# Mutating a nanobody against a carboxymuconolactone decarboxylase family protein

The target was a carboxymuconolactone decarboxylase family protein from Clostridia, possibly a single domain of it. All structures and outcomes here were computed, and none has been tested by experiment.

Target sequence: MQEVAERDREFYEAVAKVMELANAPGALDAKTKTLISLALDACLGSERGVMVLANRARELGATDQEINEVLRLVYSVSGSRPLIMGNIAFPKKG

Starting nanobody: DVQLVESGGGSVQAGGSLRLSCAASGRTGLILTVAWFRQAPGKEREFVVAILRYLKITSYADSVKGRFTISVDNAKDTVYLQMNSLKPEDTAVYYCAALAMDDYSGALEDYWGLGTQVTVSS

Here is the predicted structure of the unmutated complex.
Amino acid sequence: MQEVAERDREFYEAVAKVMELANAPGALDAKTKTLISLALDACLGSERGVMVLANRARELGATDQEINEVLRLVYSVSGSRPLIMGNIAFPKKG
Amino acid sequence: DVQLVESGGGSVQAGGSLRLSCAASGRTGLILTVAWFRQAPGKEREFVVAILRYLKITSYADSVKGRFTISVDNAKDTVYLQMNSLKPEDTAVYYCAALAMDDYSGALEDYWGLGTQVTVSS
Repeated sequence: MQEVAERDREFYEAVAKVMELANAPGALDAKTKTLISLALDACLGSERGVMVLANRARELGATDQEINEVLRLVYSVSGSRPLIMGNIAFPKKG
Repeated sequence: DVQLVESGGGSVQAGGSLRLSCAASGRTGLILTVAWFRQAPGKEREFVVAILRYLKITSYADSVKGRFTISVDNAKDTVYLQMNSLKPEDTAVYYCAALAMDDYSGALEDYWGLGTQVTVSS
């Protein structure tokens, strides 16, 4: 993002405002927001994001059990799609 | 990385004013939120004020509302805390903190300055 800020300041500042709104205090507490972001980074394959967000979640009181439950949800949502897509590897009848 | 350096601390009599500065250096484009915390000896660190750097939305602790004002100069990567009507109970080390985006993960990371002493005598 620093490179984006240097190359395209106007666009970067618009993005920064979106990020500020997304991370502002609101109806969801910080622990919940952190666990949701951890799930999103796990889906996107960001190793650094998962490590940093898991550590942040623990600082906010998340247990290993809660983090593991988040990862179960990640698989439940994102893992089913590749399995269903794989059906096209088999010829259709008819 | 982000580095934060506080300045402007000192000693004043009750009713006086001080202006603190927090100058940021390094990858400062990643900073979204800047906050001031304070810690008196033997006490826990407490929140004083925060500002969203680009939206300019501020949040103040009740104990400082109406007396302290935070502002940001984005061109200088510097945040200011104007402290008016100072009281002896405002005596503390004042720390600047920044919440910044991680470039690769979208996670948020905390950075802290070393602090500046404010002493208010009656």

Numbering runs sequentially along each chain, without an antibody scheme. The starting design sat on a mostly helical surface. Its CDR1 and CDR2 met the target's N-terminus and the helix running through Y12, A16 and E20. CDR3 reached from target M1, M19 and N23 across to a basic face bearing R48 and R56, which formed salt bridges with binder D102 and D110.

## Trial 1: Y54F

Y54F removed the hydroxyl from a CDR2 tyrosine that lay against target E13, A16 and E20. Given this mutation, the binder was expected to bind about as well as the starting design, which remained the reference. F54 kept those contacts and the backbone hydrogen bond to target E20, adding target Y12 and K17. The hydroxyl appeared dispensable.

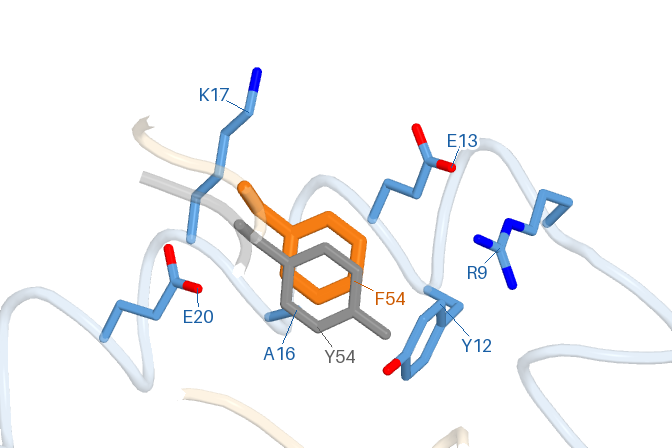
Binder Y54F, old side chain gray and new one orange, with target residues including E13, A16 and E20 in blue. Only one of the repeated predictions is pictured each time, with dashes for its possible hydrogen bonds; a bond that most other predictions lack is treated as absent in the text.

## Trial 2: L52I and I57T

Both mutations fell in CDR2, where L52 grazed target E20 and I57 had no lasting target contact. Their predicted effect was unfavorable for binding. The variant could not be placed reliably, and the sparse original contacts did not explain why. Either residue may have supported the loop's shape.

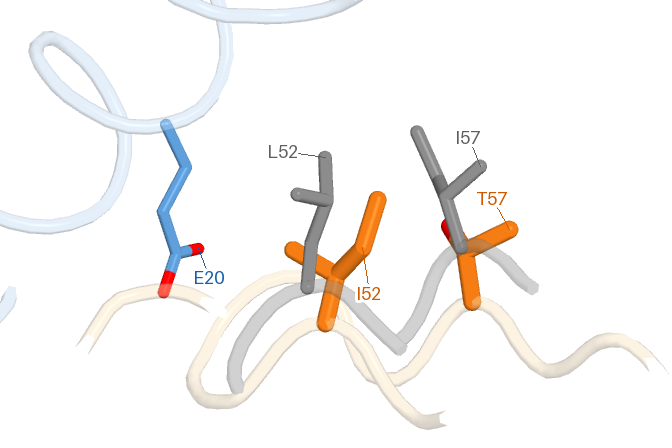
Binder L52I and I57T with target E20.

## Trial 3: Y54F and S105T

Y54F, facing target E13, A16 and E20, was paired with S105T in CDR3, where serine rested on target R48. Variant and reference were predicted to bind about equally, so neither mutation was kept. F54 sat as in trial 1, and T105 added target G49, while the salt bridges to target R48 and R56 disappeared. Gains and losses may have cancelled.

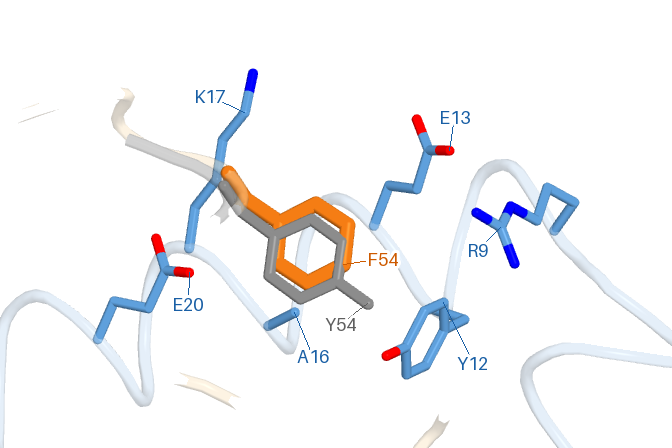
Binder Y54F with target Y12, E13, A16, K17 and E20.

## Trial 4: L55E

L55E put an acid in place of a CDR2 leucine lying against target K17, E20 and L21. Following this mutation, modelled binding was weaker. No dependable pose emerged. A carboxylate probably suited neither the nonpolar target L21 nor the like-charged E20, despite the lysine nearby.

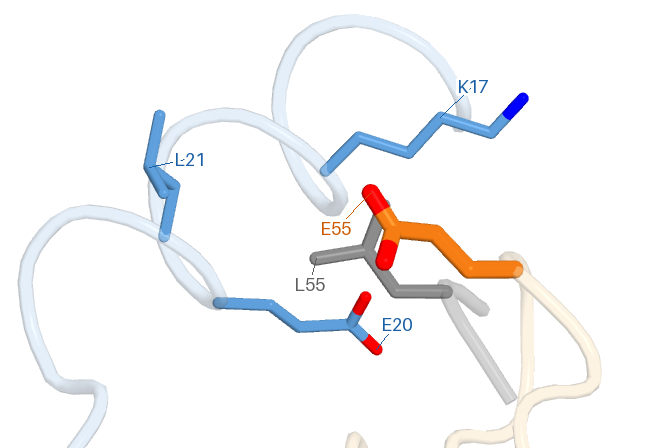
Binder L55E with target K17, E20 and L21.

## Trial 5: L32K

L32K placed lysine in CDR1, where leucine touched target A16, M19 and E20. According to the model, it likely diminished binding. The variant's placement was uncertain. Burying a charge against alanine and methionine plausibly cost more than any attraction to target E20 could repay.

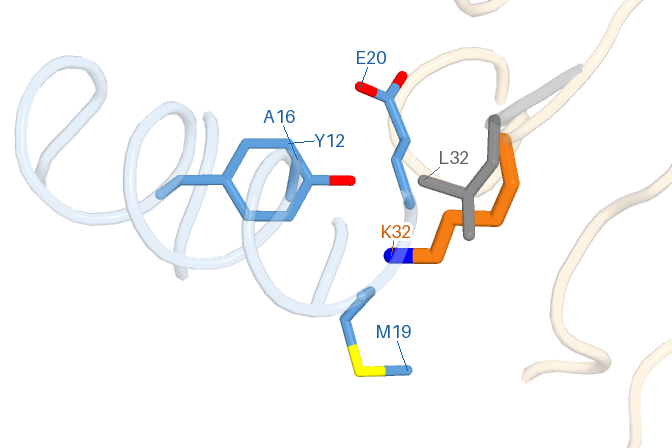
Binder L32K, overlaid on the earlier design's pose, with target Y12, A16, M19 and E20.

## Trial 6: Y54R

Y54R exchanged the CDR2 ring beside target E13, A16 and E20 for a long, positive side chain. With this mutation, the binder was expected to bind far better, and it became the reference.

R54 formed salt bridges with target E13 and E20, lay along A16 and K17, and kept the backbone hydrogen bond to E20. The two glutamates sat two helical turns apart on one face, and bridging them likely supplied what neither tyrosine nor phenylalanine could. Elsewhere, binder L52 gained target A24, while binder R53 lost its backbone hydrogen bond to target E20.

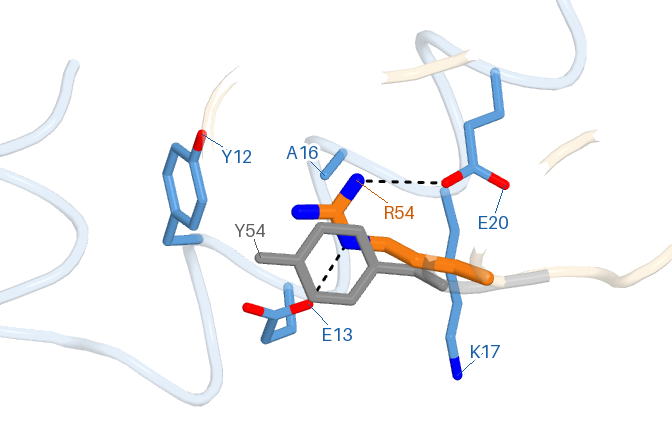
Binder Y54R with target E13, A16, K17 and E20.

## Trial 7: L99A and D102G

These mutations trimmed two CDR3 residues. L99 skimmed target N23 and R56, while D102 touched target V52 and made a salt bridge with R48. The computed effect on binding was unfavorable. A99 held no regular contact, and G102 only brushed target M1. The lost salt bridge was a plausible cause, although the two mutations were not separated.

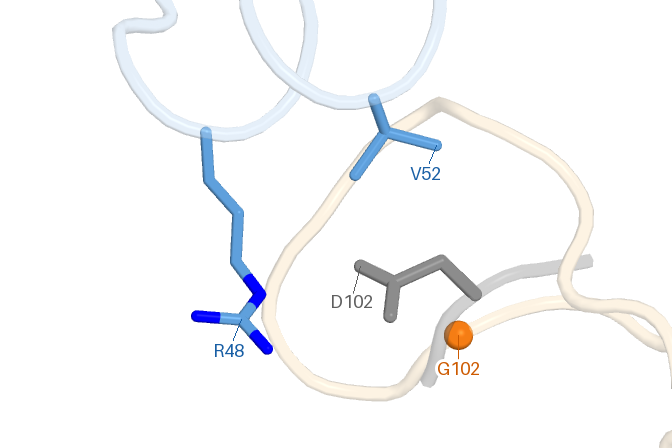
Binder D102G with target R48 and V52.

## Trial 8: L99V

L99V shortened the leucine that lightly touched target N23 and R56. Set against the reference, this variant was predicted to bind more weakly. V99 retained only a faint contact with target R56, and binder L52 lost target A24. Leucine may have helped position the loops despite making little direct contact.

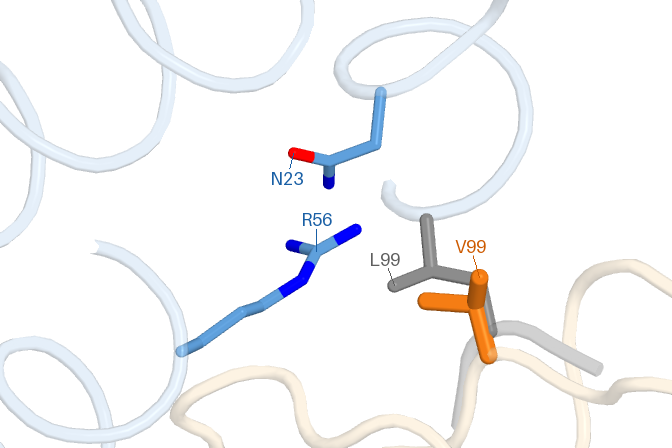
Binder L99V with target N23 and R56.

## Trial 9: Y104W

Y104W enlarged a CDR3 ring that just reached target R48. After this mutation, the binder held the target more weakly in the prediction. W104 lay more fully against that arginine, so the contacts did not account for the decline.

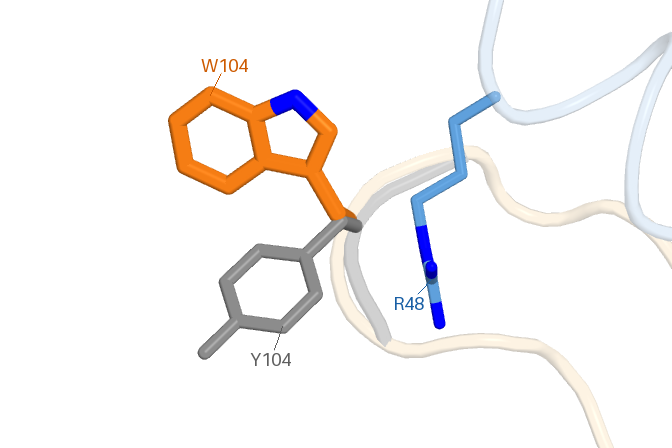
Binder Y104W with target R48.

## Trial 10: D103F and S105A

Two polar CDR3 side chains became nonpolar. D103 had hydrogen-bonded to the backbone of target M1 and Q2, and S105 had rested on target R48. The model indicated that the pair greatly diminished binding. It found no reliable arrangement. A phenyl ring cannot reproduce aspartate's hydrogen bonds, which may have mattered, but the missing serine hydroxyl could also have contributed.

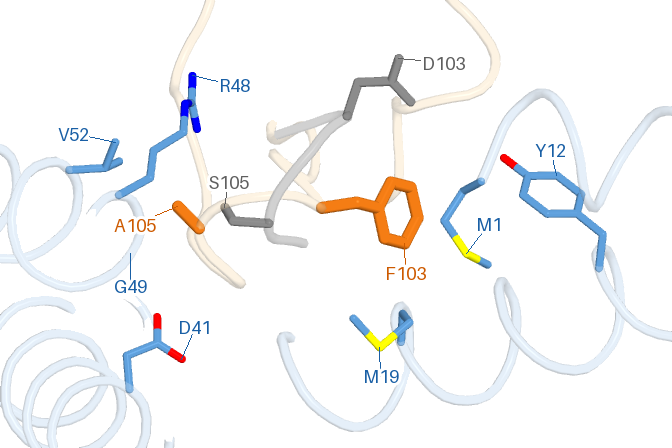
Binder D103F and S105A with target residues including M1 and R48.

## Trial 11: A107V and E109L

In CDR3, A107 nestled against target G49, V52 and L53, and E109 touched target V52. Given valine and leucine at these sites, the binder was expected to bind far worse. Its position on the target was unresolved. Valine may have crowded a close fit against the helix, though E109L could share the blame.

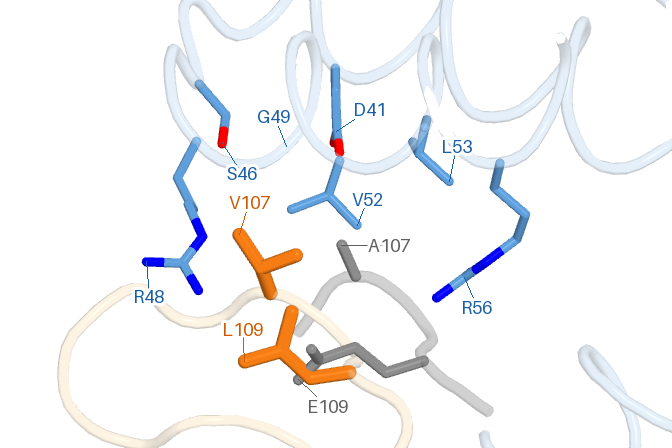
Binder A107V and E109L with target residues including G49, V52 and L53.

## Trial 12: L30D and R54Q

L30D changed a CDR1 residue in light contact with target M1, Q2 and Y12, and R54Q neutralized the arginine between target E13 and E20. The predicted effect was strongly unfavorable. D30 hydrogen-bonded to the backbone of target M1. Q54 still touched target A16 and E20, but both salt bridges were gone. This fitted the role of charge suggested by trial 6, without ruling out a cost from L30D.

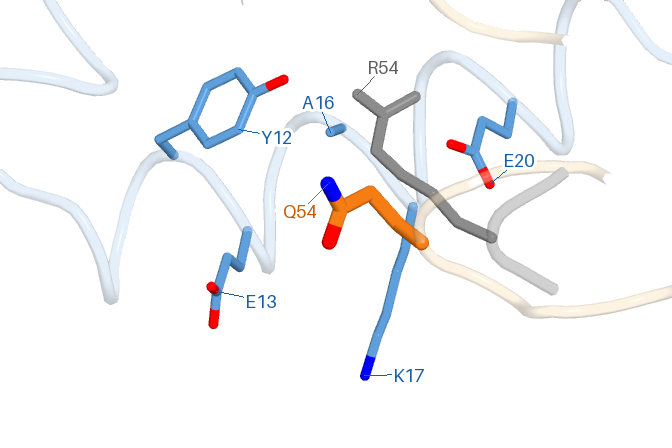
Binder R54Q with target E13, A16 and E20.

## Trial 13: L108V

L108V shortened a CDR3 leucine resting on target N23. Compared with the reference, the variant was predicted to bind more tightly, and the mutation was carried forward with Y54R. V108 kept target N23 and also met R56. The compact side chain may have fitted more easily between the two.

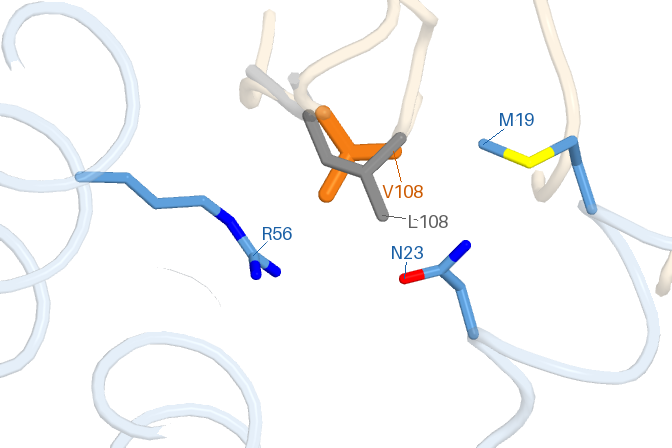
Binder L108V with target M19, N23 and R56.

## Trial 14: Y104E

Y104E replaced the ring lying on target R48 with an acid. Following this mutation, computed binding was about as strong as before, and the reference stayed. E104 touched target R48 without forming a salt bridge, and binder V108 lost target R56. The ring seemed unnecessary, and an opposite charge nearby brought no evident gain.

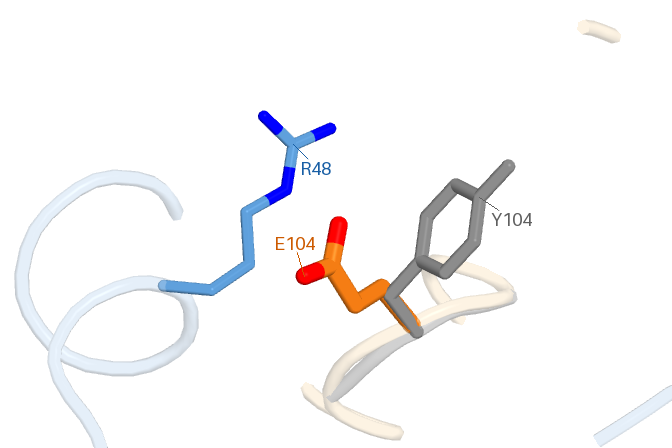
Binder Y104E with target R48.

## Trial 15: S105T

S105T, this time alone, added a methyl group to the serine against target R48. By the model's account, it likely reduced binding. T105 also reached target G49, while binder D102 lost target V52. The added bulk may have nudged the loop, a cost not apparent in the different background of trial 3.

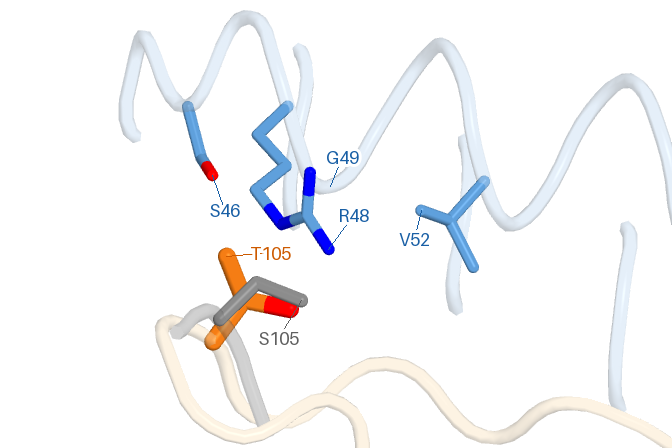
Binder S105T with target S46, R48, G49 and V52.

## Trial 16: S105R

S105R put arginine at the same site beside target R48. With it, the binder was expected to bind much worse. R105 touched target S46 instead, and binder D102 no longer nestled against target R48 and V52. Both size and repulsion between the arginines could have displaced the loop.

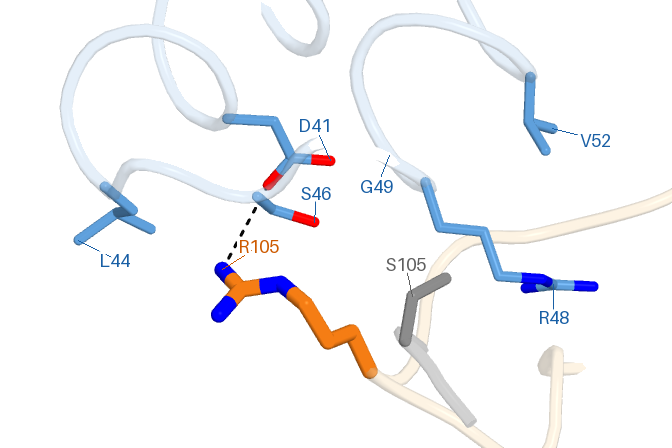
Binder S105R with target residues including S46, R48 and V52.

## Trial 17: D102R

D102R reversed the charge of the aspartate that paired with target R48 and touched V52. Its modelled effect on binding was highly unfavorable. R102 kept only target V52, and binder M101, S105 and V108 each lost a partner. Together with trial 7, this suggested that the salt bridge helped anchor CDR3.

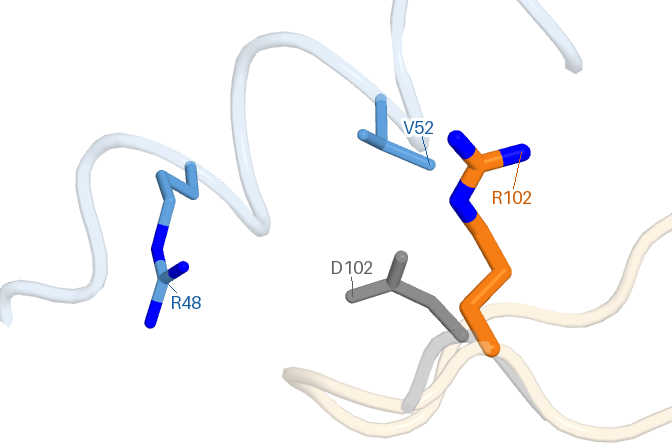
Binder D102R with target R48 and V52.

## Trial 18: R27N and G29L

In CDR1, R27 touched target Q2, and the backbone of G29 hydrogen-bonded to target Y12. Against the reference, the R27N and G29L variant was predicted to bind more tightly, and it became the new reference.

Both contacts survived, L29 lay against target R9, and binder R54 added packing with target E13. Leucine may have covered the nonpolar stem of target R9, or removing binder R27 may have helped, but the effects were not isolated. Binder V108 lost target R56, casting further doubt on that contact as the reason for trial 13's gain.

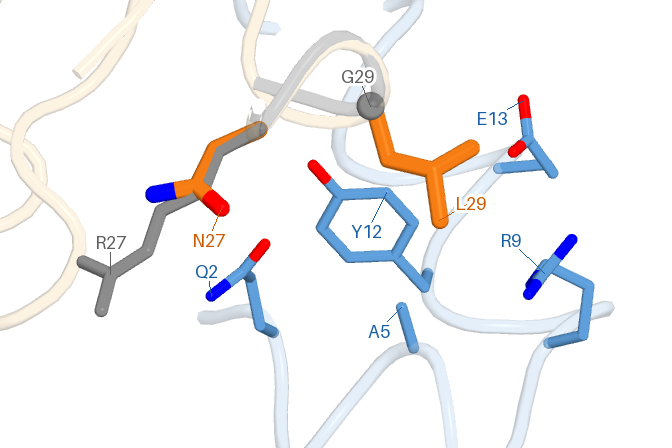
Binder R27N and G29L with target Q2, A5, R9, Y12 and E13.

## Trial 19: S105L

S105L placed a larger, uncharged side chain where serine met target R48. After this mutation, predicted binding was far weaker. L105 still touched that arginine, but binder D102 and A107 lost target V52, and binder D103 lost a hydrogen bond to target Q2. Bulk without charge seemed enough to disturb the neighbors.

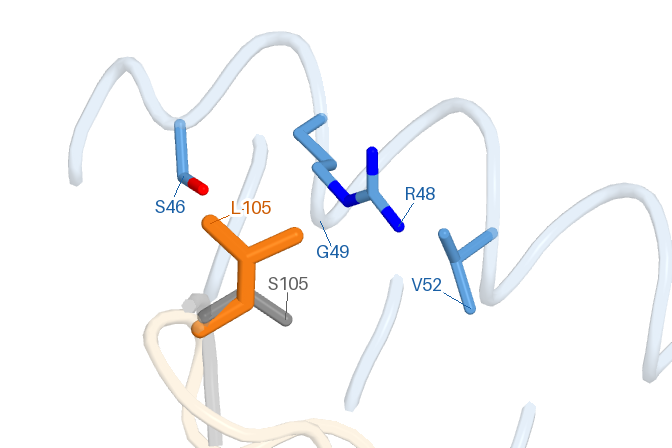
Binder S105L with target S46, R48, G49 and V52.

## The best design

The best design came from trial 18 and carried R27N, G29L, Y54R and L108V. It was predicted to bind far better than the start, with moderate confidence in the modelled interface.

Final nanobody: DVQLVESGGGSVQAGGSLRLSCAASGNTLLILTVAWFRQAPGKEREFVVAILRRLKITSYADSVKGRFTISVDNAKDTVYLQMNSLKPEDTAVYYCAALAMDDYSGAVEDYWGLGTQVTVSS

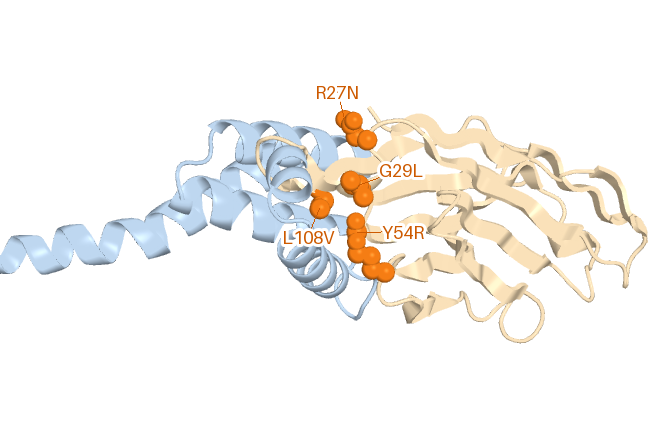
The final complex, target pale blue and binder pale orange, with the side chains changed by R27N, G29L, Y54R and L108V as orange spheres.

## What this target wants

The predictions favored opposite charges on two target helices: arginine at binder position 54 to span target E13 and E20, and aspartate at 102 to meet target R48. They preferred leucine to the charged residues tried at binder 32 and 55, over target A16, M19 and L21. Valine suited binder 108, and N27 with L29 was favored as a pair.

Close to target R48 and G49, the predictions favored a small serine at binder 105. Evidence from paired mutations also supported keeping binder A107 small and D103 available to hydrogen-bond with the target's N-terminus. Binder 104 tolerated glutamate but fared worse with tryptophan. The changes to avoid, by these predictions, were charge in the nonpolar patch, positive residues facing target R48, a shorter side chain at binder 99, and extra bulk at 105.